Reading an antibody interface on a BIG2 domain-containing protein

The surface this antibody covers is a set of beta strands and neighbouring loops, where aromatic and aliphatic side chains lie among arginines and aspartates. It belongs to a BIG2 domain-containing protein from the Bacteroidota/Chlorobiota group, and the binder is an Fv, a pair of heavy-chain and light-chain variable domains. All structures and outcomes here are computed rather than measured, and real binding may differ.

Target sequence: MKIEMLLLTVISLFALSCSTEPEPRAHIAVFPTTMTLKVGTSRPASAIVRDYKGIAPTIVWFSRGGAVALFPVSGTLVTVTGRQVGVDAARATVSSYTVDDGFLTVTVTR

Starting binder: VH: QVQLQESGPGLVKPSETLSLTCTVSGYSFDPGDAWNWIRQPFGKGLEWMGYIFLDGIAQFNPSLKNRVTISRDTSKNQFSLKLSSVTAADTAVYYCARSFRYDDLDYWGQGTTVTVSS VL: DIQMTQSPSSLSASVGDRVTITCRASQDIKNFLNWYQQKPGKAPKLLIYYAFILDSGVPSRFSGSGSGTDYTFTISSLQPEDIATYFCQQDKRKLLTFGGGTKLEIK

Computed backbone of the complex, before any changes:
Amino acid sequence: MKIEMLLLTVISLFALSCSTEPEPRAHIAVFPTTMTLKVGTSRPASAIVRDYKGIAPTIVWFSRGGAVALFPVSGTLVTVTGRQVGVDAARATVSSYTVDDGFLTVTVTR
Amino acid sequence: QVQLQESGPGLVKPSETLSLTCTVSGYSFDPGDAWNWIRQPFGKGLEWMGYIFLDGIAQFNPSLKNRVTISRDTSKNQFSLKLSSVTAADTAVYYCARSFRYDDLDYWGQGTTVTVSS
Amino acid sequence: DIQMTQSPSSLSASVGDRVTITCRASQDIKNFLNWYQQKPGKAPKLLIYYAFILDSGVPSRFSGSGSGTDYTFTISSLQPEDIATYFCQQDKRKLLTFGGGTKLEIK
């Protein structure tokens, strides 16, 4: 033993453990993540795909609550328009199921 | 005004293929909407089976071990489910439902009961 | 795979009571959580999306809250028509999963 062999074995096991961290999941980073608008006003928002291997899929934006309008509905940039008082959200997504969506919460005020 | 209606046989023999169709009416299709199949065994919870988009891109629940196929027929406003090699564990109410642009399930069919029995 | 744990599995309450149902996710789902109501013999109906936003036409007595892994659904004053089974569902991952459901009965 060979103390040298024991030390080398311990170092090798430690190094292997440290080198096996999981890859980050691909996700959509949205900026801003919250927004306040008056009815009839507009502000921009953006999103990018992070940690995706290869050419990132096209981002699609949508909302379901009816308090905001979004245009255009695809690409990294969107204009958010307040339509009526309420809370709604813009969700940024891609067709790949391996990419986590992004979300922008919008409060529309008078 | 969006209506979804499931149709297909209520009884399927073990080892055969369960086949269902969902007919969509009262809606102008958005390519970003996903068309889902969900099932619910009697007295139990909901299990998502998969979805298909208008362009044919589909995703399936991996726990169903590649037994699921979802297809669409846009000329008939329909999408379909096939589940192969069924057993008694596949006895459930089967629902079709719309995801509003990749997320929550906002419109559901009435559901159709499929029993797997000899 | 994101597992959803919903509690209680059933509960009874009186008209006018405040009712609370909880969901816990196996990992942070960043408010990507929906709540559904399923009345007996009917398909589920969406009530709440993104943890706290009410779907159109949903009464204001329904609300959602929470963050991270822990989410709460509340009926502020229970009505007779609220007899149903309630489900949570995550859509953080596109492989959707549901909570086990909570059967709500009126005393």
């Amino acid at each position: 033993m060979k103390i040298e062999m024991l030390l080398l074995t311990v170092i090798s096991l430690f190094a292997l453990s440290c080198s096996t961290e999981p890859e980050p999941r691909a996700h959509i980073a949205v900026f801003p993540t919250t927004m306040t608008l008056k009815v009839g006003t507009s502000r921009p928002a953006s999103a990018i795909v992070r940690d995706y291997k290869g050419i990132a899929p096209t981002i699609v934006w949508f909302s379901r609550g009816g308090a905001v309008a979004l245009f255009p509905v695809s690409g990294t940039l969107v204009t958010v328009t307040g339509r009526q008082v309420g809370v709604d959200a813009a969700r940024a997504t891609v067709s790949s199921y391996t990419v986590d969506d992004g979300f922008l919460t919008v409060t529309v005020t008078r | 005004q969006v209506q979804l209606q499931e149709s297909g046989p209520g009884l399927v023999k073990p080892s055969e293929t369960l086949s269902l169709t969902c007919t969509v009416s009262g809606y102008s299709f958005d390519p970003g909407d996903a068309w889902n199949w969900i099932r619910q065994p009697f007295g139990k919870g909901l299990e998502w089976m998969g979805y298909i988009f208008l362009d044919g891109i589909a995703q399936f629940n991996p726990s169903l071990k590649n037994r699921v196929t979802i297809s669409r027929d846009t000329s008939k406003n329909q999408f379909s489910l096939k589940l192969s090699s069924v057993t008694a564990a596949d006895t459930a109410v089967y629902y079709c439902a719309r995801s509003f642009r990749y997320d929550d399930l906002d419109y559901w069919g009435q559901g159709t009961t499929v029993t797997v029995s000899s | 795979d994101i597992q959803m744990t919903q509690s209680p599995s059933s509960l009874s309450a009186s008209v006018g009571d405040r009712v609370t149902i909880t969901c816990r996710a196996s990992q942070d789902i960043k408010n990507f959580l929906n709540w559904y109501q399923q009345k007996p013999g009917k398909a589920p109906k969406l009530l709440i999306y993104y943890a706290f936003i009410l779907d159109s036409g949903v009464p204001s007595r329904f609300s959602g809250s929470g963050s991270g892994t822990d989410y709460t659904f509340t009926i502020s004053s229970l009505q007779p028509e609220d007899i149903a089974t309630y489900f949570c569902q995550q859509d953080k991952r596109k492989l959707l999963t549901f909570g086990g459901g909570t059967k709500l009965e009126i005393k």

Numbering runs sequentially along each chain, without an antibody scheme. Each design is compared with the baseline, the best binder so far.

Would ordering light-chain Y49I give us a better binder than we have now? Prediction: no, an equivalent one. This framework tyrosine rests against target Arg64 and hydrogen-bonds to target Asp88. Isoleucine keeps only the first contact, and heavy-chain Arg98 now lies near the like-charged Arg64. The hydrogen bond appears dispensable, but without a gain the baseline keeps Tyr49.

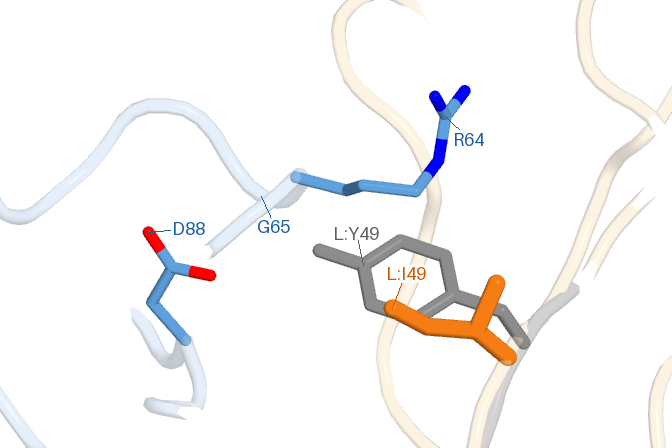
Light-chain Y49I, with the old side chain in gray, the new one in orange, and target Arg64, Gly65 and Asp88 in blue. The close-ups each come from a single predicted structure, whose polar contacts are dashed; some don't hold up in repeat predictions, and the text doesn't count them.

With heavy-chain D106P, would the binder hold the target more firmly? Prediction: no, about as firmly as before. In CDR-H3, proline still touches target Arg64 but gives up the aspartate's salt bridge. Heavy-chain Asp104 and light-chain Asp55 also pair with that arginine, which may make this charge redundant. Asp106 stays.

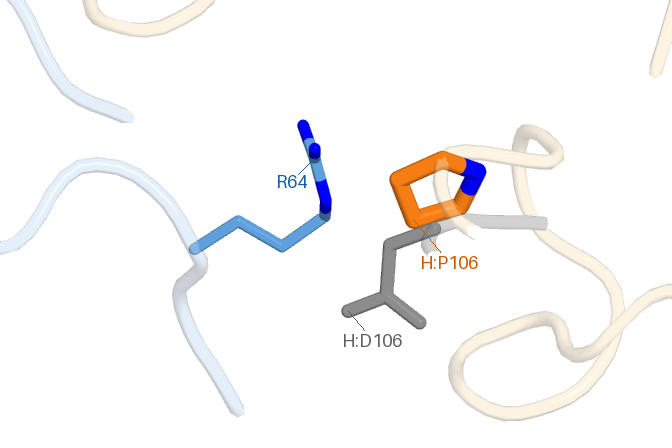
Heavy-chain D106P beside target Arg64.

What consequence does heavy-chain R101G have for binding? Prediction: binding becomes weaker. This CDR-H3 arginine lies against target Phe62, which glycine hardly reaches. Heavy-chain Asp103 also loses Phe62, and light-chain Phe32 loses target Asp101. Removing the side chain probably leaves surface uncovered and may loosen the loop.

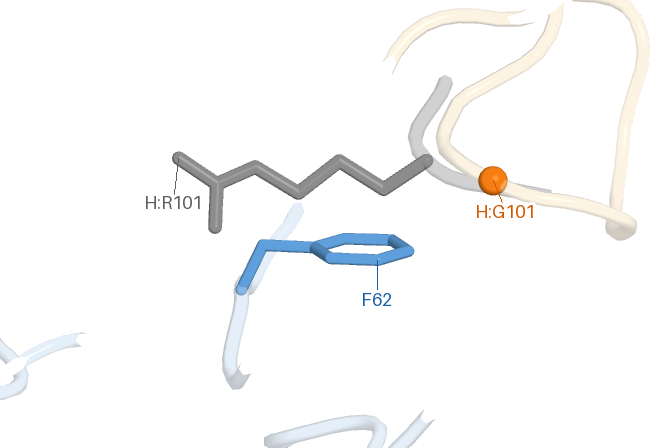
Heavy-chain R101G near target Phe62, with the old binder laid onto the new pose.

Does the light-chain Y49D design gain or lose affinity against the baseline? Prediction: it loses affinity. Aspartate only grazes target Arg64, forming no salt bridge, and the hydrogen bond to target Asp88 is gone. Light-chain Ile53 also comes away from target Val87. Since isoleucine is tolerated at position 49, nonpolar bulk seems to count for more here than a complementary charge.

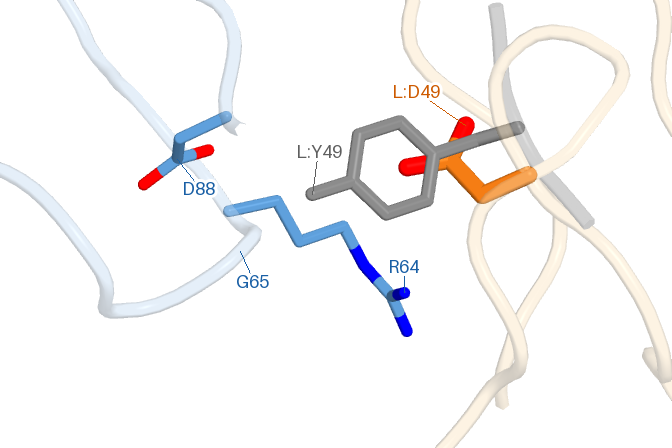
Light-chain Y49D with target Arg64, Gly65 and Asp88.

If heavy-chain Y102I were adopted, would it be worth keeping? Prediction: no, binding declines. This CDR-H3 tyrosine only brushes target Arg91 and Thr93, and isoleucine brushes Arg91 alone. The contact of light-chain Ile53 with target Val87 disappears too. Such faint direct contacts explain little, though the ring may help shape the loop.

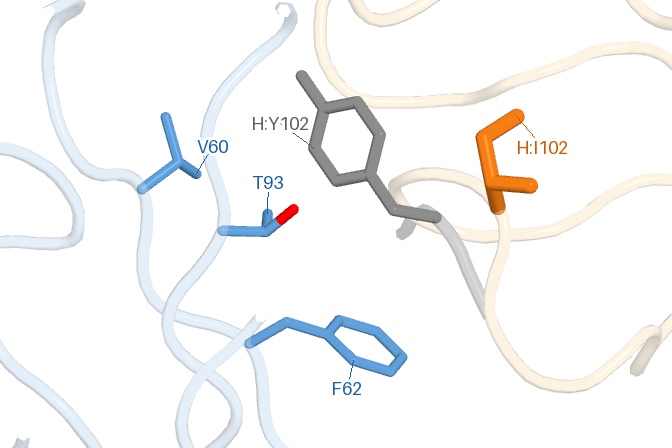
Heavy-chain Y102I with target Val60, Phe62 and Thr93.

Would heavy-chain R101T give us a better binder? Prediction: no, a worse one. Threonine meets target Thr93 but gives up the arginine's contact with target Phe62. Taken with glycine, this suggests that a small residue covers too little of these strands.

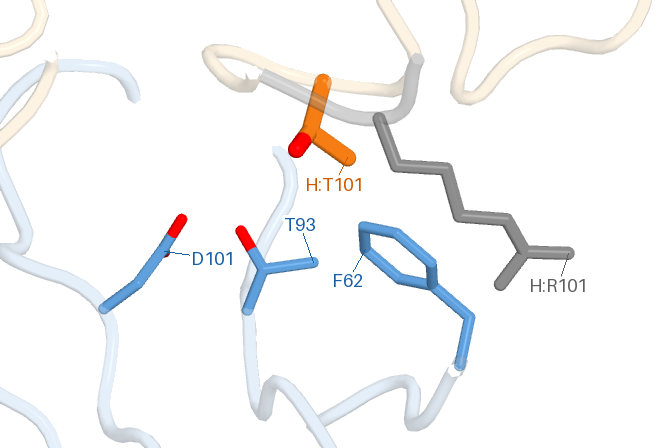
Heavy-chain R101T with target Phe62, Thr93 and Asp101, the old binder overlaid on the new pose.

Would light-chain D55H make the binder hold on more firmly? Prediction: no, less firmly. In CDR-L2, the aspartate's salt bridge to target Arg64 becomes a simple contact with histidine, and heavy-chain Arg98 ends up near Arg64. A mostly neutral histidine probably cannot balance these positive charges. The acids around one arginine need not be equally expendable.

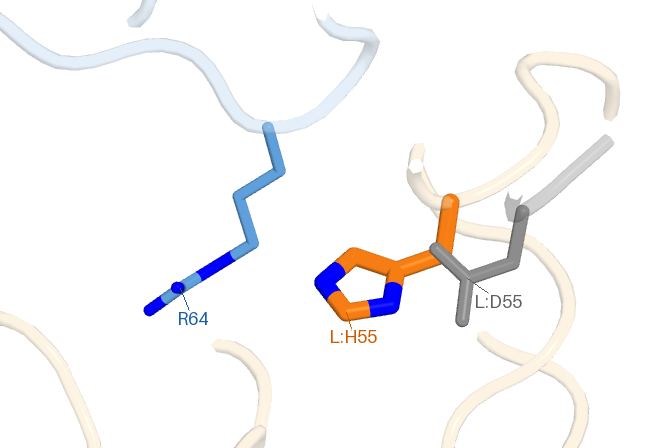
Light-chain D55H beside target Arg64.

What does heavy-chain Y102W do to binding? Prediction: binding is essentially unchanged. Where tyrosine skims the surface, tryptophan settles against target Thr93, Val94 and Ser95, while heavy-chain Asp103 loses target Phe62. These changes may cancel, and another aromatic ring seems acceptable where isoleucine is not. The starting binder remains the baseline.

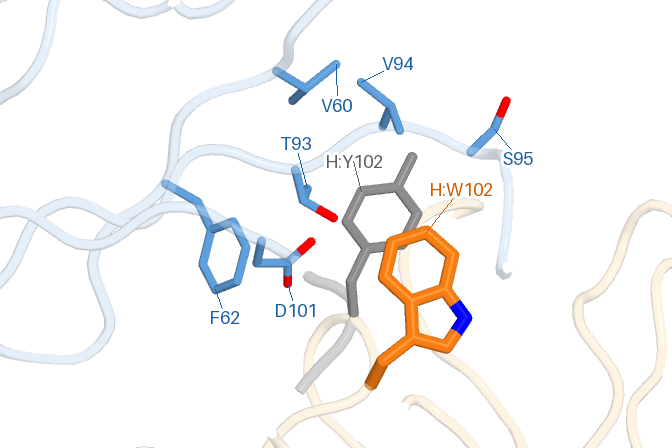
Heavy-chain Y102W with target residues including Phe62, Thr93, Val94 and Ser95.

Does heavy-chain R101Y gain or lose affinity? Prediction: it gains affinity. Tyrosine exchanges the arginine's contact with target Phe62 for contacts with target Val60 and Thr93. Threonine also reaches Thr93 and fares worse, so the likelier advantage is a broad, uncharged ring that spans both strand residues. R101Y enters the baseline.

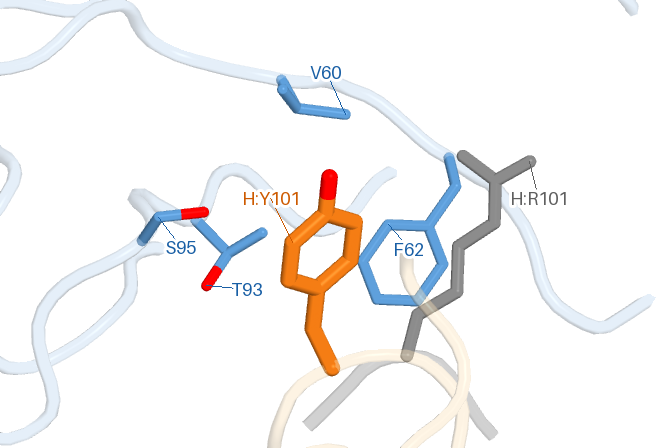
Heavy-chain R101Y with target Val60, Phe62, Thr93 and Ser95, the old binder overlaid on the new pose.

Is heavy-chain Q59R worth keeping? Prediction: not especially, as binding barely changes. Glutamine and arginine both lean on target Tyr97 from CDR-H2, so either long side chain seems to serve. Meanwhile heavy-chain Tyr102 trades its contact with target Ser96 for a hydrogen bond to the backbone of target Ser95. Gln59 stays.

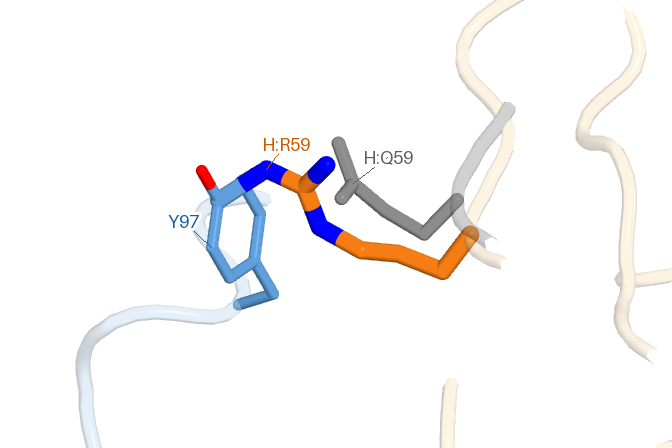
Heavy-chain Q59R beside target Tyr97.

Would ordering heavy-chain Y102T get us a better binder? Prediction: no, a worse one. In the present baseline, Tyr102 touches target Ser96 and Tyr97, and its backbone hydrogen-bonds to target Arg91. Threonine makes no lasting contact. Heavy-chain Phe100 and Tyr101 pick up target Val60 and Val94 respectively, and light-chain Tyr49 hydrogen-bonds to the backbone of target Gly65, apparently without making up the loss. Again, position 102 seems to need a ring.

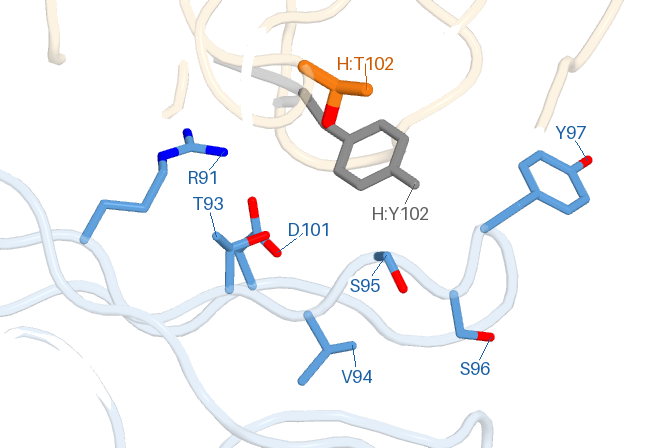
Heavy-chain Y102T with target residues including Arg91, Ser96 and Tyr97.

With light-chain I53D, would the hold be firmer? Prediction: no, less firm. This CDR-L2 isoleucine sits against target Val87, whereas aspartate finds no stable partner, plausibly because a charge suits that nonpolar spot poorly. Heavy-chain Tyr102 also loses target Arg91, Ser96 and Tyr97. New contacts elsewhere, including light-chain Tyr50 with target Ala89, do not appear to compensate.

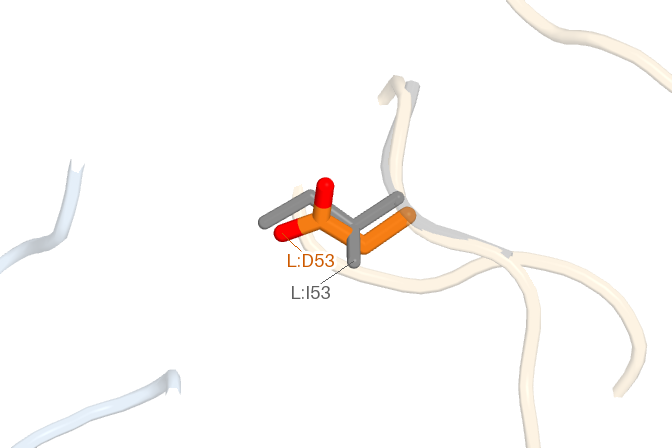
Light-chain I53D, with the old binder laid onto the new pose and no target residue close enough to draw.

What consequence does heavy-chain D103S have? Prediction: binding becomes stronger. Serine keeps this CDR-H3 position against target Phe62 and Arg91 but loses the salt bridge to Arg91, and the backbone of heavy-chain Tyr102 loses its hydrogen bond to the same arginine. The contacts do not explain the gain. Perhaps, with light-chain Asp91 already paired to that arginine, stripping water from a second acid costs more than it returns. D103S joins R101Y in the baseline.

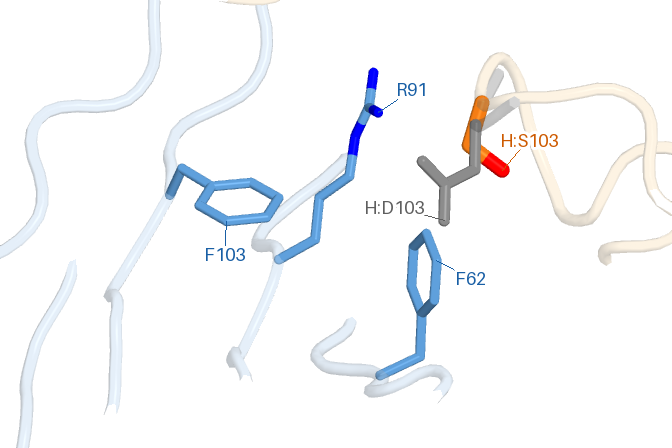
Heavy-chain D103S with target Phe62, Arg91 and Phe103.

Does the heavy-chain F100I design gain or lose affinity? Prediction: it gains affinity. Isoleucine presses on target Phe62 as phenylalanine does, and heavy-chain Tyr101 now reaches Phe62 as well, although heavy-chain Tyr102 loses target Ser96. The smaller side chain may give its CDR-H3 neighbour room to fit more closely. This mutation is also carried forward.

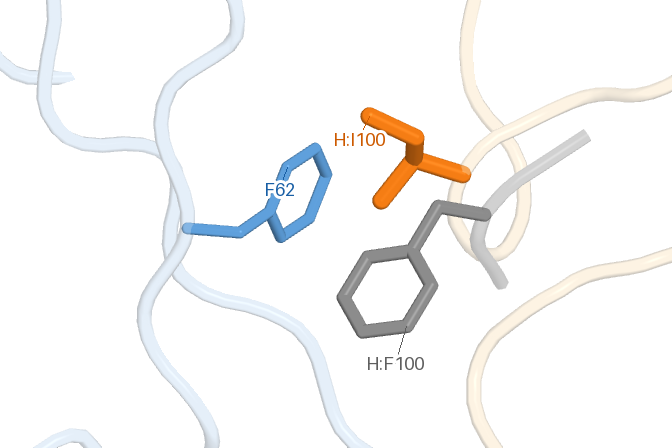
Heavy-chain F100I beside target Phe62.

If heavy-chain Y51F were adopted, would it earn its place? Prediction: no, binding declines. This CDR-H2 tyrosine has only a glancing contact with target Tyr97, and phenylalanine has no consistent one, while heavy-chain Tyr102 gains target Ser95. The hydroxyl seems to matter, but the contacts do not show why.

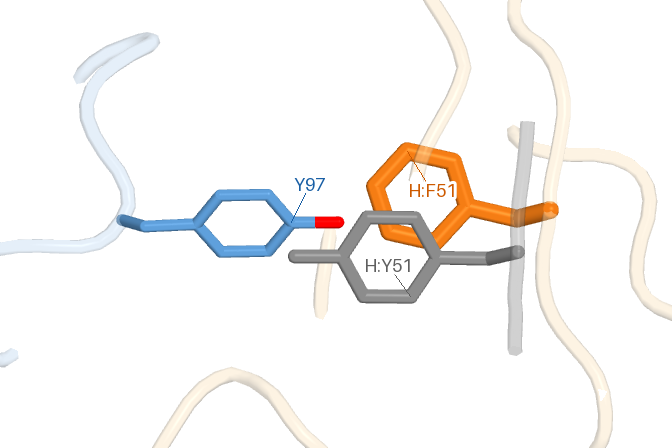
Heavy-chain Y51F near target Tyr97.

Would light-chain K92Y give us a better binder? Prediction: no, a worse one. This CDR-L3 lysine forms a salt bridge with target Asp100. Tyrosine touches the aspartate without pairing its charge, and heavy-chain Ser103 loses target Arg91. This acidic loop of the target appears to prefer a positive partner.

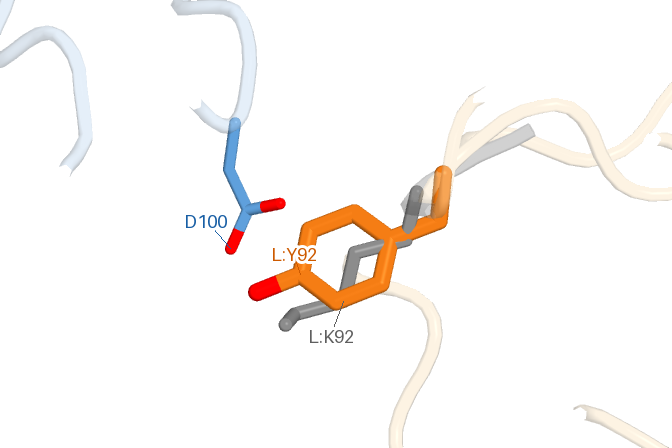
Light-chain K92Y beside target Asp100.

The best design overall is heavy-chain F100I+R101Y+D103S, with the light chain unchanged. It is predicted to bind far better than the starting binder, and its interface is modelled with confidence.

Final binder: VH: QVQLQESGPGLVKPSETLSLTCTVSGYSFDPGDAWNWIRQPFGKGLEWMGYIFLDGIAQFNPSLKNRVTISRDTSKNQFSLKLSSVTAADTAVYYCARSIYYSDLDYWGQGTTVTVSS VL: DIQMTQSPSSLSASVGDRVTITCRASQDIKNFLNWYQQKPGKAPKLLIYYAFILDSGVPSRFSGSGSGTDYTFTISSLQPEDIATYFCQQDKRKLLTFGGGTKLEIK

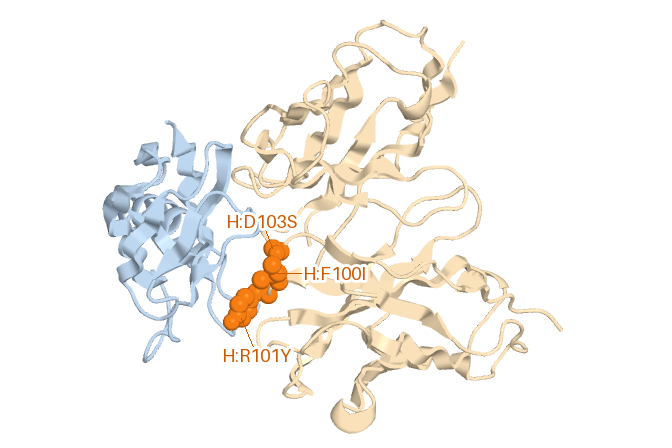
The final complex, with the target in pale blue, the binder in pale orange and the mutated side chains as orange spheres.

What, then, does this target want? Over target Val60, Phe62, Arg91 and Thr93, the predictions favor an uncharged stretch of CDR-H3: aliphatic isoleucine at heavy-chain 100, a broad tyrosine ring at 101, an aromatic residue at 102 and a small serine at 103. They also favor tyrosine at heavy-chain 51, and nonpolar bulk at light-chain 49 and 53, against target Arg64 and Val87 respectively.

Among charges, they favor light-chain Asp55 facing target Arg64 and light-chain Lys92 facing target Asp100. The modelled interface also pairs heavy-chain Asp104 with target Arg64, light-chain Asp91 with target Arg91 and light-chain Lys94 with target Asp101, and sets light-chain Phe32 and Tyr50 against target Phe103, although no design varies these residues.

The predictions argue against small residues at heavy-chain 101, losing the ring at heavy-chain 102, acids at light-chain 49 or 53, and neutralizing light-chain 55 or 92. They also favor judging each salt bridge separately, since the one at heavy-chain 106 appears optional and heavy-chain 103 fares better as serine.